Researcher: The target is an alpha/beta hydrolase fold-3 domain-containing protein from fungi, with this sequence: MALQHKLPAGILDLILFNPVTDTYNKSTSYATFKHGPFLTEASMDWMVDAFLPNEADRKNAMTSPLTFASDEVLRQFPRTLIILADLDPLVDEGRNFADRLQKLGVDAAVVRAVGQMHAFFLLKPTRQSPTARMIVEMVTARIQRAFMLPMKV

The starting design is a 91-residue minibinder: GPRTVLIYIPLVERGVAIEIYIYLTFEEDAEPKYILRVEVRVDASGDADFIIDDIKKKVKDIVEGSINIPADVEVNIITKNGTISYKLELN

Predicted structure:
Amino acid sequence: MALQHKLPAGILDLILFNPVTDTYNKSTSYATFKHGPFLTEASMDWMVDAFLPNEADRKNAMTSPLTFASDEVLRQFPRTLIILADLDPLVDEGRNFADRLQKLGVDAAVVRAVGQMHAFFLLKPTRQSPTARMIVEMVTARIQRAFMLPMKV
Amino acid sequence: GPRTVLIYIPLVERGVAIEIYIYLTFEEDAEPKYILRVEVRVDASGDADFIIDDIKKKVKDIVEGSINIPADVEVNIITKNGTISYKLELN
């Protein structure tokens, strides 16, 4: 789902918030956060069923890159920042995806926002927290630096 | 050549699955130098009209709160029944 739309050429930096990286297999955090506190396993099941009603469509590199993307495809990822809300069924697959990218030599960083829920930077109560504000500042600085860095081949 | 940063944000809003893709493009020799294109994919097996205003507000909050770059902002909300396109006015 996050990668359903192949990365277009010319992406120099990729920033992923609790990405959906495996629509076929469930990581342990689905069980841990089955009932919330915010995003649930049921909500994720509904989302996957809605976008990918045919289960066979979940078994490919674009919909489930964590499990089904080849090493060759993943080596071509741009510099990547993965930001993970801690209390989220997607947290483990996001970490595992970052780990896979790192092992393949991609410049992939992962930041885990302790105690935060899915979409914490969007909701007015949680968006004002010190952690949410720091994540926004980090992303802003990353974007600014991405445009000022020399182009590397 | 043009430089693009892509930001991806999946969320569920009022029982509707939403994926937000933010493409921020810089091109040194262009006018304007910065273009922000927001694509919102909405899982709407039916009519999504009831959530469109909420999506517009969230997009505005994200862009204003997270991106402090003077850019022209184009938004496309893509549903199964069509695409809603508008330009986002920023302060």
């Amino acid at each position: 789902m996050a990668l359903q739309h192949k990365l277009p050429a010319g992406i120099l930096d990729l920033i992923l918030f609790n990405p959906v990286t495996d629509t076929y297999n469930k990581s342990t955090s689905y069980a841990t956060f089955k009932h919330g506190p915010f995003l649930t396993e049921a909500s994720m099941d509904w989302m996957v069923d809605a976008f990918l009603p045919n289960e066979a469509d979940r078994k490919n590199a674009m919909t489930s890159p964590l499990t089904f993307a080849s090493d060759e495809v993943l080596r071509q990822f741009p510099r990547t920042l993965i930001i993970l809300a801690d209390l989220d069924p997607l947290v483990d697959e996001g970490r595992n995806f970052a780990d896979r990218l790192q092992k393949l030599g991609v410049d992939a960083a992962v930041v885990r926002a302790v105690g935060q829920m899915h979409a914490f930077f969007l909701l007015k109560p949680t968006r004002q927290s010190p952690t949410a504000r720091m994540i926004v500042e980090m992303v802003t600085a990353r974007i600014q630096r991405a445009f000022m860095l020399p182009m590397k081949v | 050549g043009p430089r693009t940063v892509l930001i991806y944000i999946p969320l569920v809003e009022r029982g509707v699955a939403i994926e937000i893709y933010i493409y921020l493009t810089f091109e040194e020799d262009a006018e304007p130098k910065y273009i922000l294109r927001v694509e919102v994919r909405v899982d709407a097996s039916g009519d999504a009209d009831f959530i469109i205003d909420d999506i517009k507000k969230k997009v505005k909050d994200i862009v204003e709160g997270s991106i402090n770059i003077p850019a022209d902002v184009e938004v496309n909300i893509i549903t199964k029944n069509g695409t809603i396109s508008y330009k986002l006015e920023l302060n």

How does it sit?

Modeller: Its first strand pairs, backbone to backbone, with the target's Leu12 to Phe17. Near one end, binder side chains gather around the target's Phe147; toward the other, they reach its Met47, Phe51 and Leu122. All structures and binding changes here are computed, with none confirmed by measurement. Each mutant is compared with the working design, the best binder so far.

Researcher: Does the mutant with R3I and F26L gain or lose affinity?

Modeller: Neither, by prediction, so the starting design stays. The binder's Arg3 lies against the target's Leu12 and Phe147 and hydrogen-bonds to the latter's backbone, whereas Ile3 only grazes the target. Binder Leu26 still meets Phe147, suggesting that a smaller hydrophobic side chain can serve there.

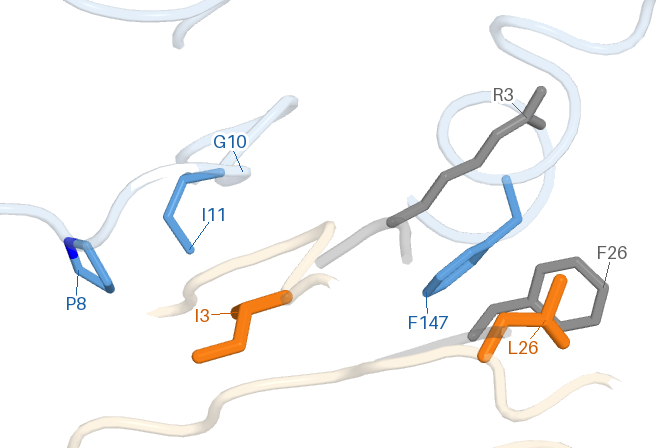
R3I and F26L near target Pro8, Gly10, Ile11 and Phe147, with old side chains gray, new ones orange and target residues blue. In every panel, a dashed line is a polar contact in that particular model; the text follows the consensus of the predictions, so the two can differ.

Researcher: True or false: I7E with Y21V would favor binding.

Modeller: False; predicted binding is far worse. The binder's Ile7 rests on target Ile15 and Phe17, and its Tyr21 hydrogen-bonds to the backbone of target Met1 and Ala2. The mutant cannot be placed reliably, so its contacts are unknown. Burying a charge or losing the aromatic ring could each be costly.

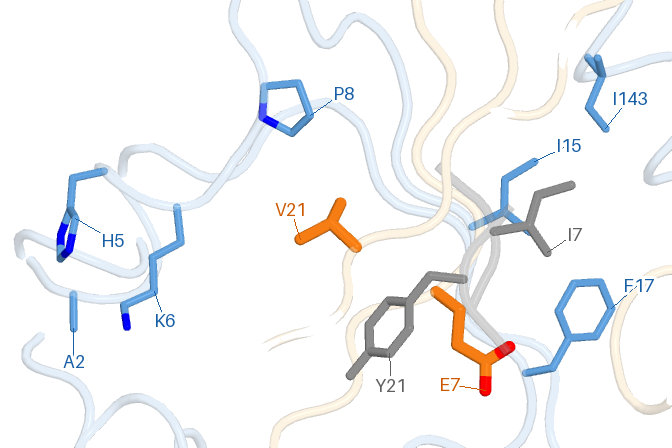
I7E and Y21V, with target residues including Ala2, His5, Ile15 and Phe17.

Researcher: Does V12I tighten or loosen the modelled complex?

Modeller: It tightens it, giving a new working design. The binder's Val12 touches target Leu39, and isoleucine, one carbon larger, also reaches target Ser43, probably filling that space better. Elsewhere, binder Ile69 picks up target Thr140.

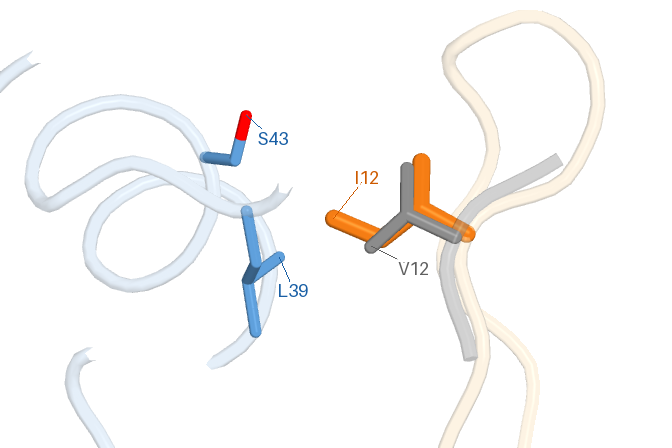
V12I beside target Leu39 and Ser43.

Researcher: Does it bind better with R41N and D43R?

Modeller: Yes, it is predicted to, and both are carried forward. Binder position 41 trades a hydrogen bond to target His5 for contact with target Phe51, while position 43 stays against target Ala50 and Phe51. The binder's Ile12 adds the target's Met44 and Met47, and its Ala17 adds target Trp46. Arginine's long hydrocarbon stem may suit this greasy patch better than aspartate, but neither mutation appears alone.

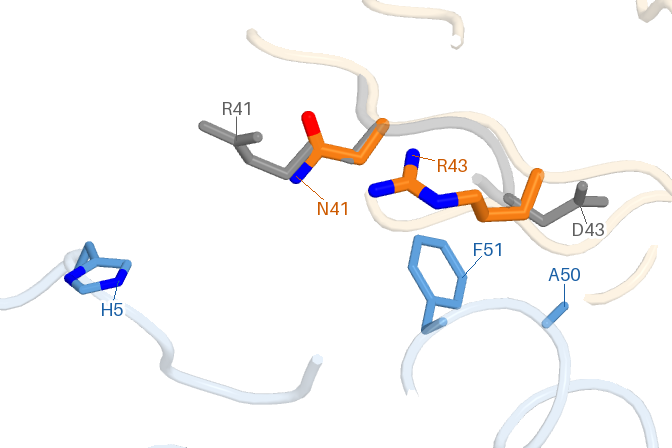
R41N and D43R with target His5, Ala50 and Phe51.

Researcher: Is affinity gained or lost with A44S and K57E?

Modeller: No change is predicted, and neither is kept. Binder position 44 only brushes target Trp46 as alanine or serine, and position 57 has no lasting contact with either charge. Binder Ile12 loses target Met44 without apparent cost.

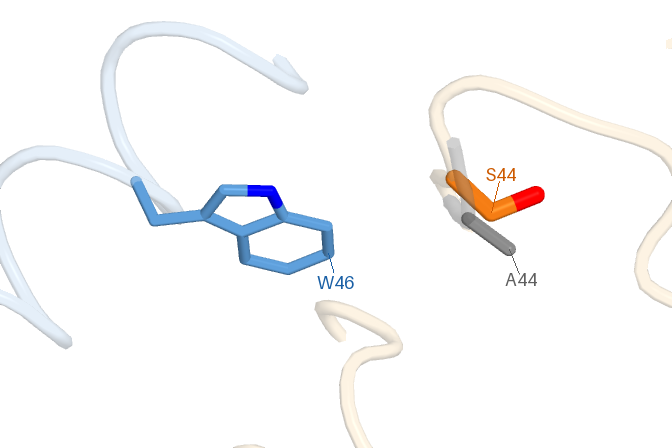
A44S near target Trp46.

Researcher: True or false: A17V with E19V would favor binding.

Modeller: False; modelled binding is unaffected, so the working design stands. Binder Val17 meets the same target residues as alanine: Trp46, Met47 and Phe51. Binder Glu19 lies against target Met1 and Phe51, but valine merely skims Phe51, which also loses binder Asn41. This patch seems to allow some repacking.

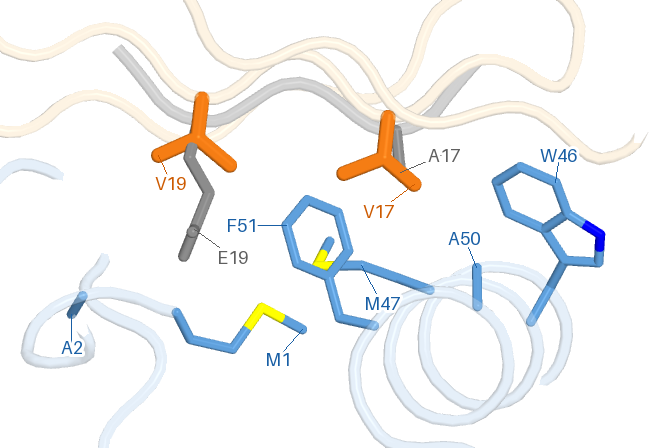
A17V and E19V, with target residues including Met1, Trp46, Met47 and Phe51.

Researcher: Do P10Y and I67S tighten or loosen the complex?

Modeller: They loosen it in the model and are dropped. Binder Tyr10 reaches target Met47 and Leu90, and its backbone hydrogen-bonds to target Phe17, where proline's bonded to target His118. Binder position 67 loses its backbone bond to target Thr140. Other contacts come and go, with binder Val5 and Ile9 leaving target Ile15 and Leu122, respectively. The bulky ring may unsettle the strand, though serine could equally be responsible.

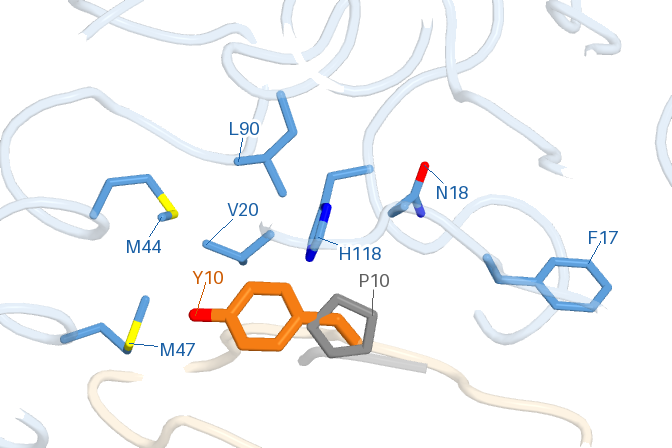
P10Y, with target residues including Phe17, Val20, Met47, Leu90 and His118.

Researcher: Is binding better with S66A and I67K?

Modeller: No, it is predicted to be worse, and both are discarded. Binder Ser66 hydrogen-bonds to the backbone of target Phe121, and binder Ile67's backbone to target Thr140. Neither replacement holds a contact, and binder Ile69 also leaves Thr140. Both mutants that make position 67 polar fare worse, hinting at a hydrophobic preference, although each has a second mutation.

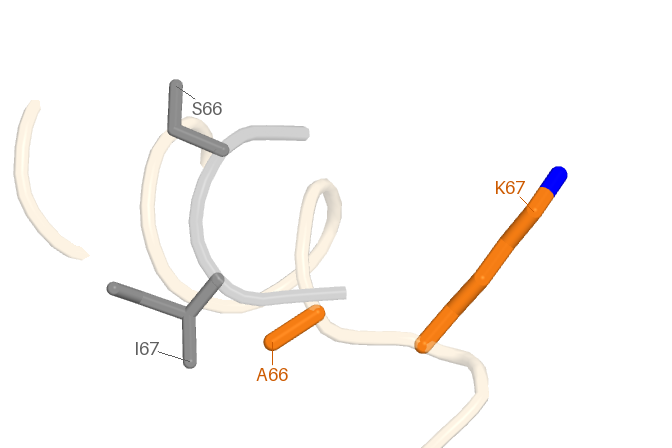
S66A and I67K, with no target residue close enough to be drawn.

Researcher: Does D61E gain or lose affinity?

Modeller: Neither, as computed, so aspartate stays. Both acids form a salt bridge with target Arg127, which may be why the extra length and the lost contact with target Lys124 matter little.

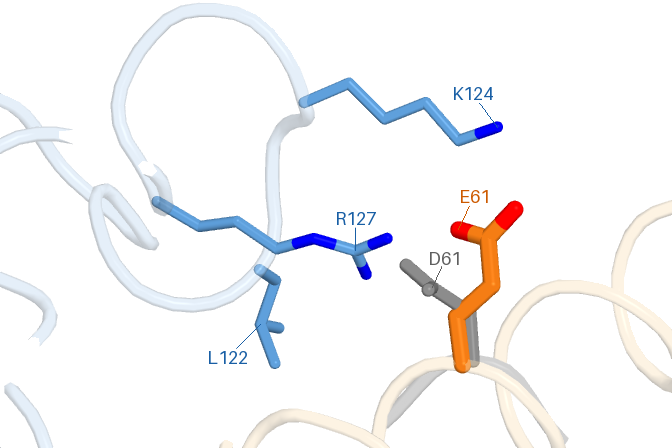
D61E with target Leu122, Lys124 and Arg127.

Researcher: True or false: I12V with V63I would favor binding.

Modeller: False; expected binding is about the same, and neither is adopted. Binder Val12 loses target Met44 but holds Leu39, Ser43 and Met47, a wider reach than it had at the start, so the extra carbon may now matter less. Binder position 63 has no stable target contact either way, and the backbone bond from binder Ile67 to target Thr140 disappears without evident penalty.

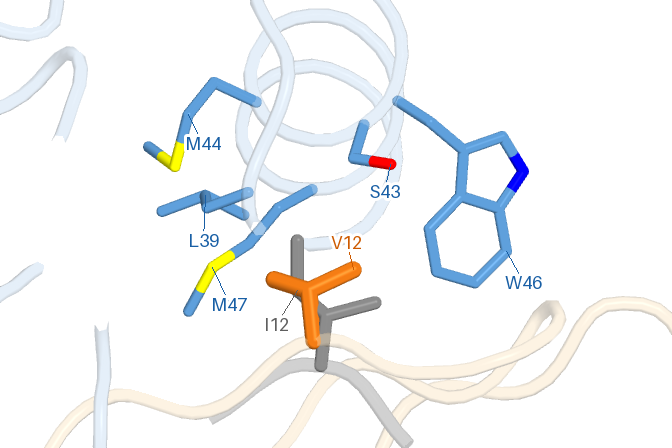
I12V among target Leu39, Ser43, Met44, Trp46 and Met47.

Researcher: Do P32G and K57E tighten or loosen the complex?

Modeller: They tighten the modelled complex, and both join the working design. The binder shifts: its Glu57 now lies against target Arg127, its Val5 gains target Ile143, and its Leu11 gains target Ala119, while some contacts go, including binder Tyr34 on target Phe147. Position 32 makes no lasting contact as proline or glycine. Removing proline might let the binder settle differently, and an acid suits arginine, but K57E brought no gain alongside A44S, so the credit is unresolved.

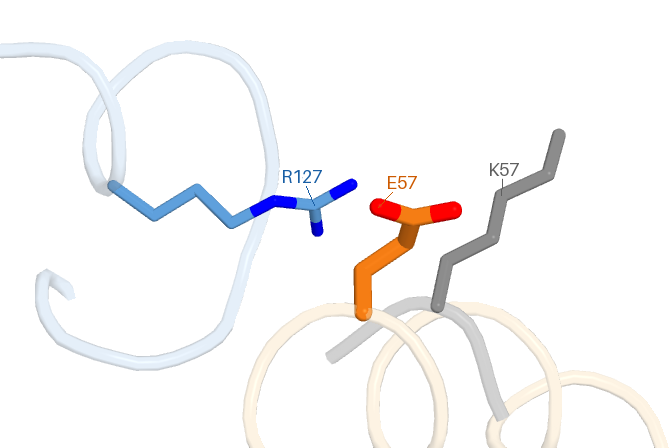
K57E beside target Arg127, with the old binder overlaid on the new pose.

Researcher: Does it bind better with L11I and S66Y?

Modeller: No, the prediction is worse, so neither stays. Binder Leu11 touches the target's Ala119, Leu122 and Leu123; isoleucine, branching nearer the backbone, keeps only Leu122. Binder Tyr66 finds target Val136 and Val139 but gives up target Ile143 and a backbone bond to Gln144. Binder Ile51 and Asp54 also leave Leu122. New salt bridges elsewhere apparently cannot make up for the lost packing.

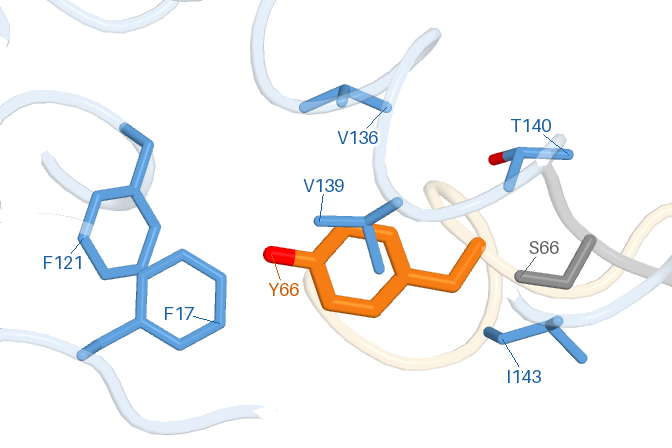
S66Y, with target residues including Val136, Val139 and Ile143.

Researcher: Does the mutant with T4W and G15I gain or lose affinity?

Modeller: It loses predicted affinity and is set aside. Local contacts don't explain this: binder position 4 keeps its backbone pairing and its contact with target Ile11, and position 15 still just grazes target Trp46. The binder does shift, taking its Arg3 off target Phe147 and its Val5 off target Ile143, while making other contacts.

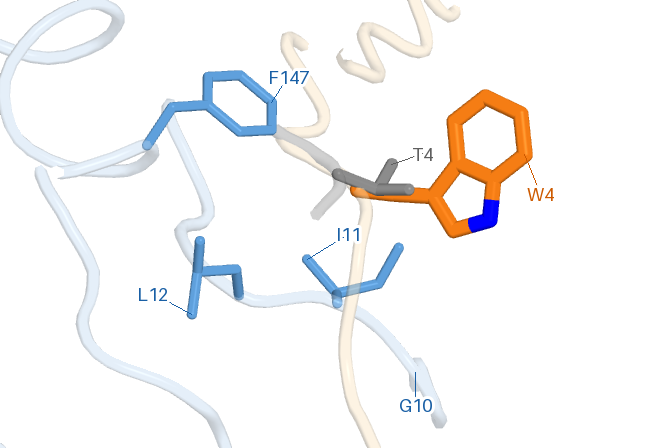
T4W with target Gly10, Ile11, Leu12 and Phe147.

Researcher: True or false: G15Y with Y21S would favor binding.

Modeller: False; computed binding is much weaker, and both are dropped. Binder Tyr15 settles against target Trp46, but binder Ser21 loses tyrosine's hydrogen bond to the backbone of target Met1. The binder's Val5, Tyr8 and Leu11 also lose contacts. Glycine may permit a loop shape that larger residues resist, and Tyr21 may support the binder's sheet; these effects cannot be separated.

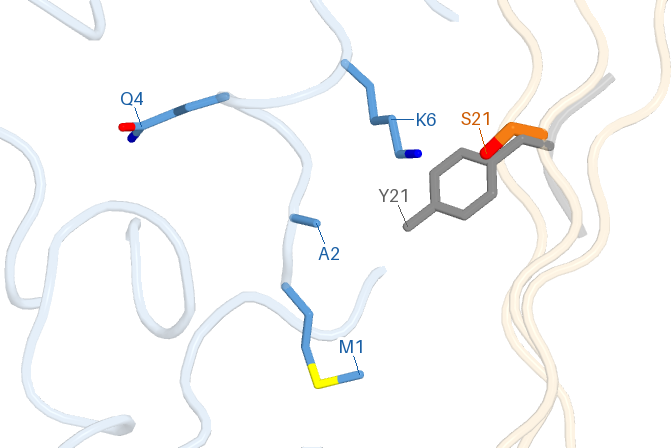
Y21S near target Met1, Ala2, Gln4 and Lys6.

Researcher: Do I9S and E19L tighten or loosen the complex?

Modeller: Neither in the model, so the working design holds. Binder Ile9 sits against target Phe17 and Phe121, while serine hardly reaches Phe17. Binder Leu19 keeps target Met1 and Phe51 and adds Met47. A hydrophobic gain in one place may offset a loss in the other.

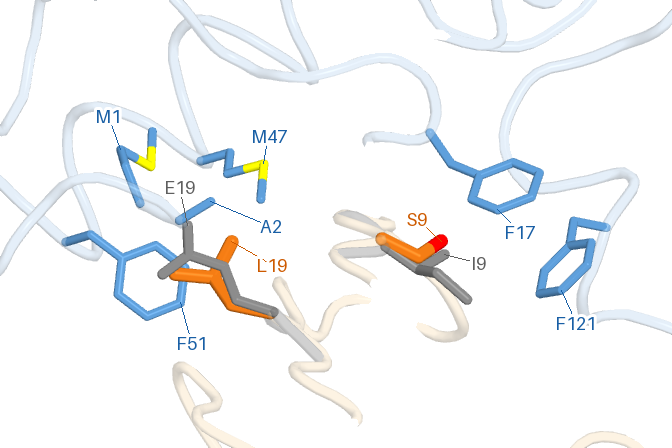
I9S and E19L, with target residues including Phe17, Met47, Phe51 and Phe121.

Researcher: Is binding better with I12V and K58L?

Modeller: No, it is predicted to be similar, and neither is kept. Binder Val12 again loses target Met44. Binder Leu58 gives up lysine's contact with target Arg127 and its hydrogen bond to the backbone of target Phe121, yet still leans on Phe121 and Leu122. Lysine's hydrocarbon portion may be what counts there.

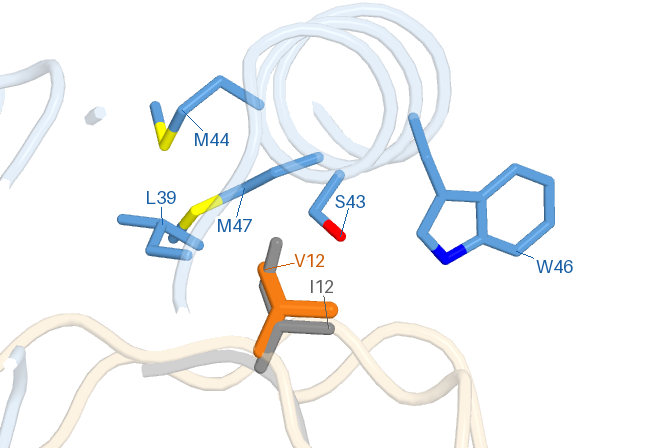
I12V with target Leu39, Ser43, Met44, Trp46 and Met47.

Researcher: Is affinity gained or lost with S45E and E57N?

Modeller: Neither, by prediction, so nothing is carried forward. Binder Glu45 rests on target Ala50 and Phe51, which serine only brushes, and binder Asn57 hydrogen-bonds to target Arg127 without needing a charge. Binder Tyr21 loses its bond to target Met1, so that bond alone probably doesn't explain the large losses in mutants lacking this tyrosine.

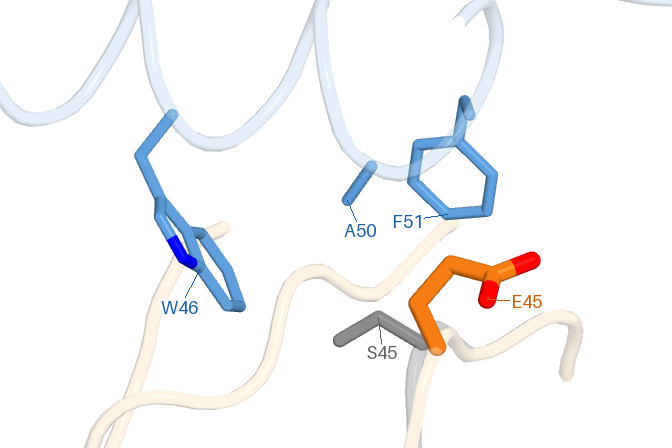
S45E near target Trp46, Ala50 and Phe51.

Researcher: True or false: I20F with E57K would favor binding.

Modeller: False; modelled binding is essentially unchanged, and both are left out. Binder Phe20 lies against target Leu122, which isoleucine scarcely reaches, although binder Ile51 loses it. Binder Lys57 nearly loses target Arg127, as like charges might. Either the effects cancel or the charge at 57 matters little.

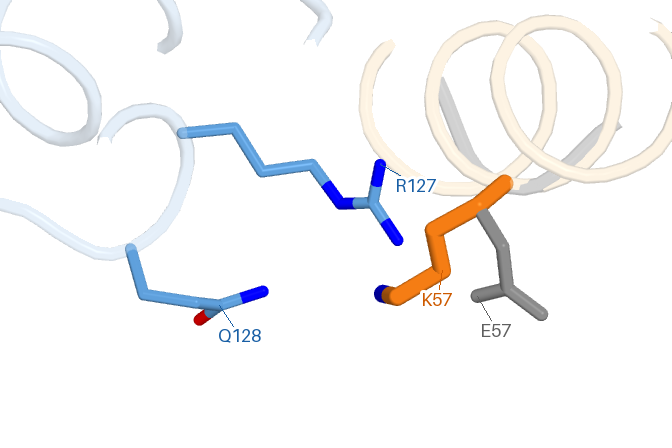
E57K beside target Arg127 and Gln128.

Researcher: Which design comes out best overall?

Modeller: The one carrying V12I, P32G, R41N, D43R and K57E, which has a confidently modelled interface and is predicted to bind far better than the start: GPRTVLIYIPLIERGVAIEIYIYLTFEEDAEGKYILRVEVNVRASGDADFIIDDIKEKVKDIVEGSINIPADVEVNIITKNGTISYKLELN

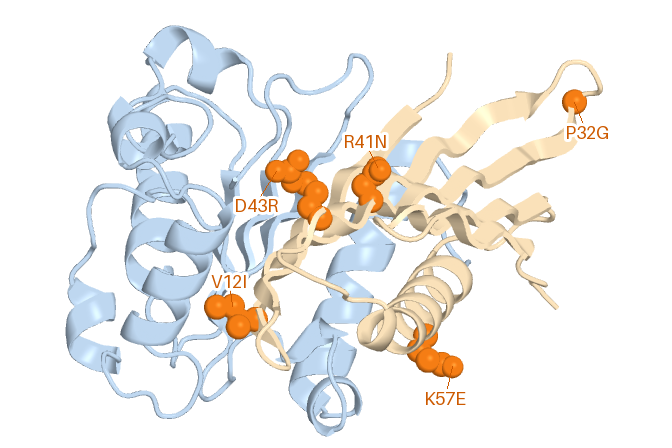
The whole final complex, with the target pale blue, the binder pale orange and side chains that differ from the start as orange spheres.

Researcher: What does this target want from a binder?

Modeller: The predictions favor a strand paired with the target's Gly10 to Phe17, surrounded by hydrophobic packing. Binder Val5, Leu6, Ile7 and Tyr8 line that pairing, while its Leu24 and Phe26 cover target Phe147. They favor leucine at binder position 11 against target Leu122 and its neighbors, and isoleucine at 12 against the target's Leu39 to Met47 patch, though valine serves in later mutants. Asn41 with Arg43, and Gly32 with Glu57, are favored as binder pairs. Acids on the binder's helix face target Arg127, but the charge at 57 seems dispensable.

The predictions also favor keeping the binder's Pro10, Gly15, Tyr21, Ser66 and Ile67. On evidence from paired mutations only, the changes to avoid are a charge at 7, a small residue at 21, bulk at 4, 10, 15 or 66, isoleucine at 11, and a polar side chain at 67.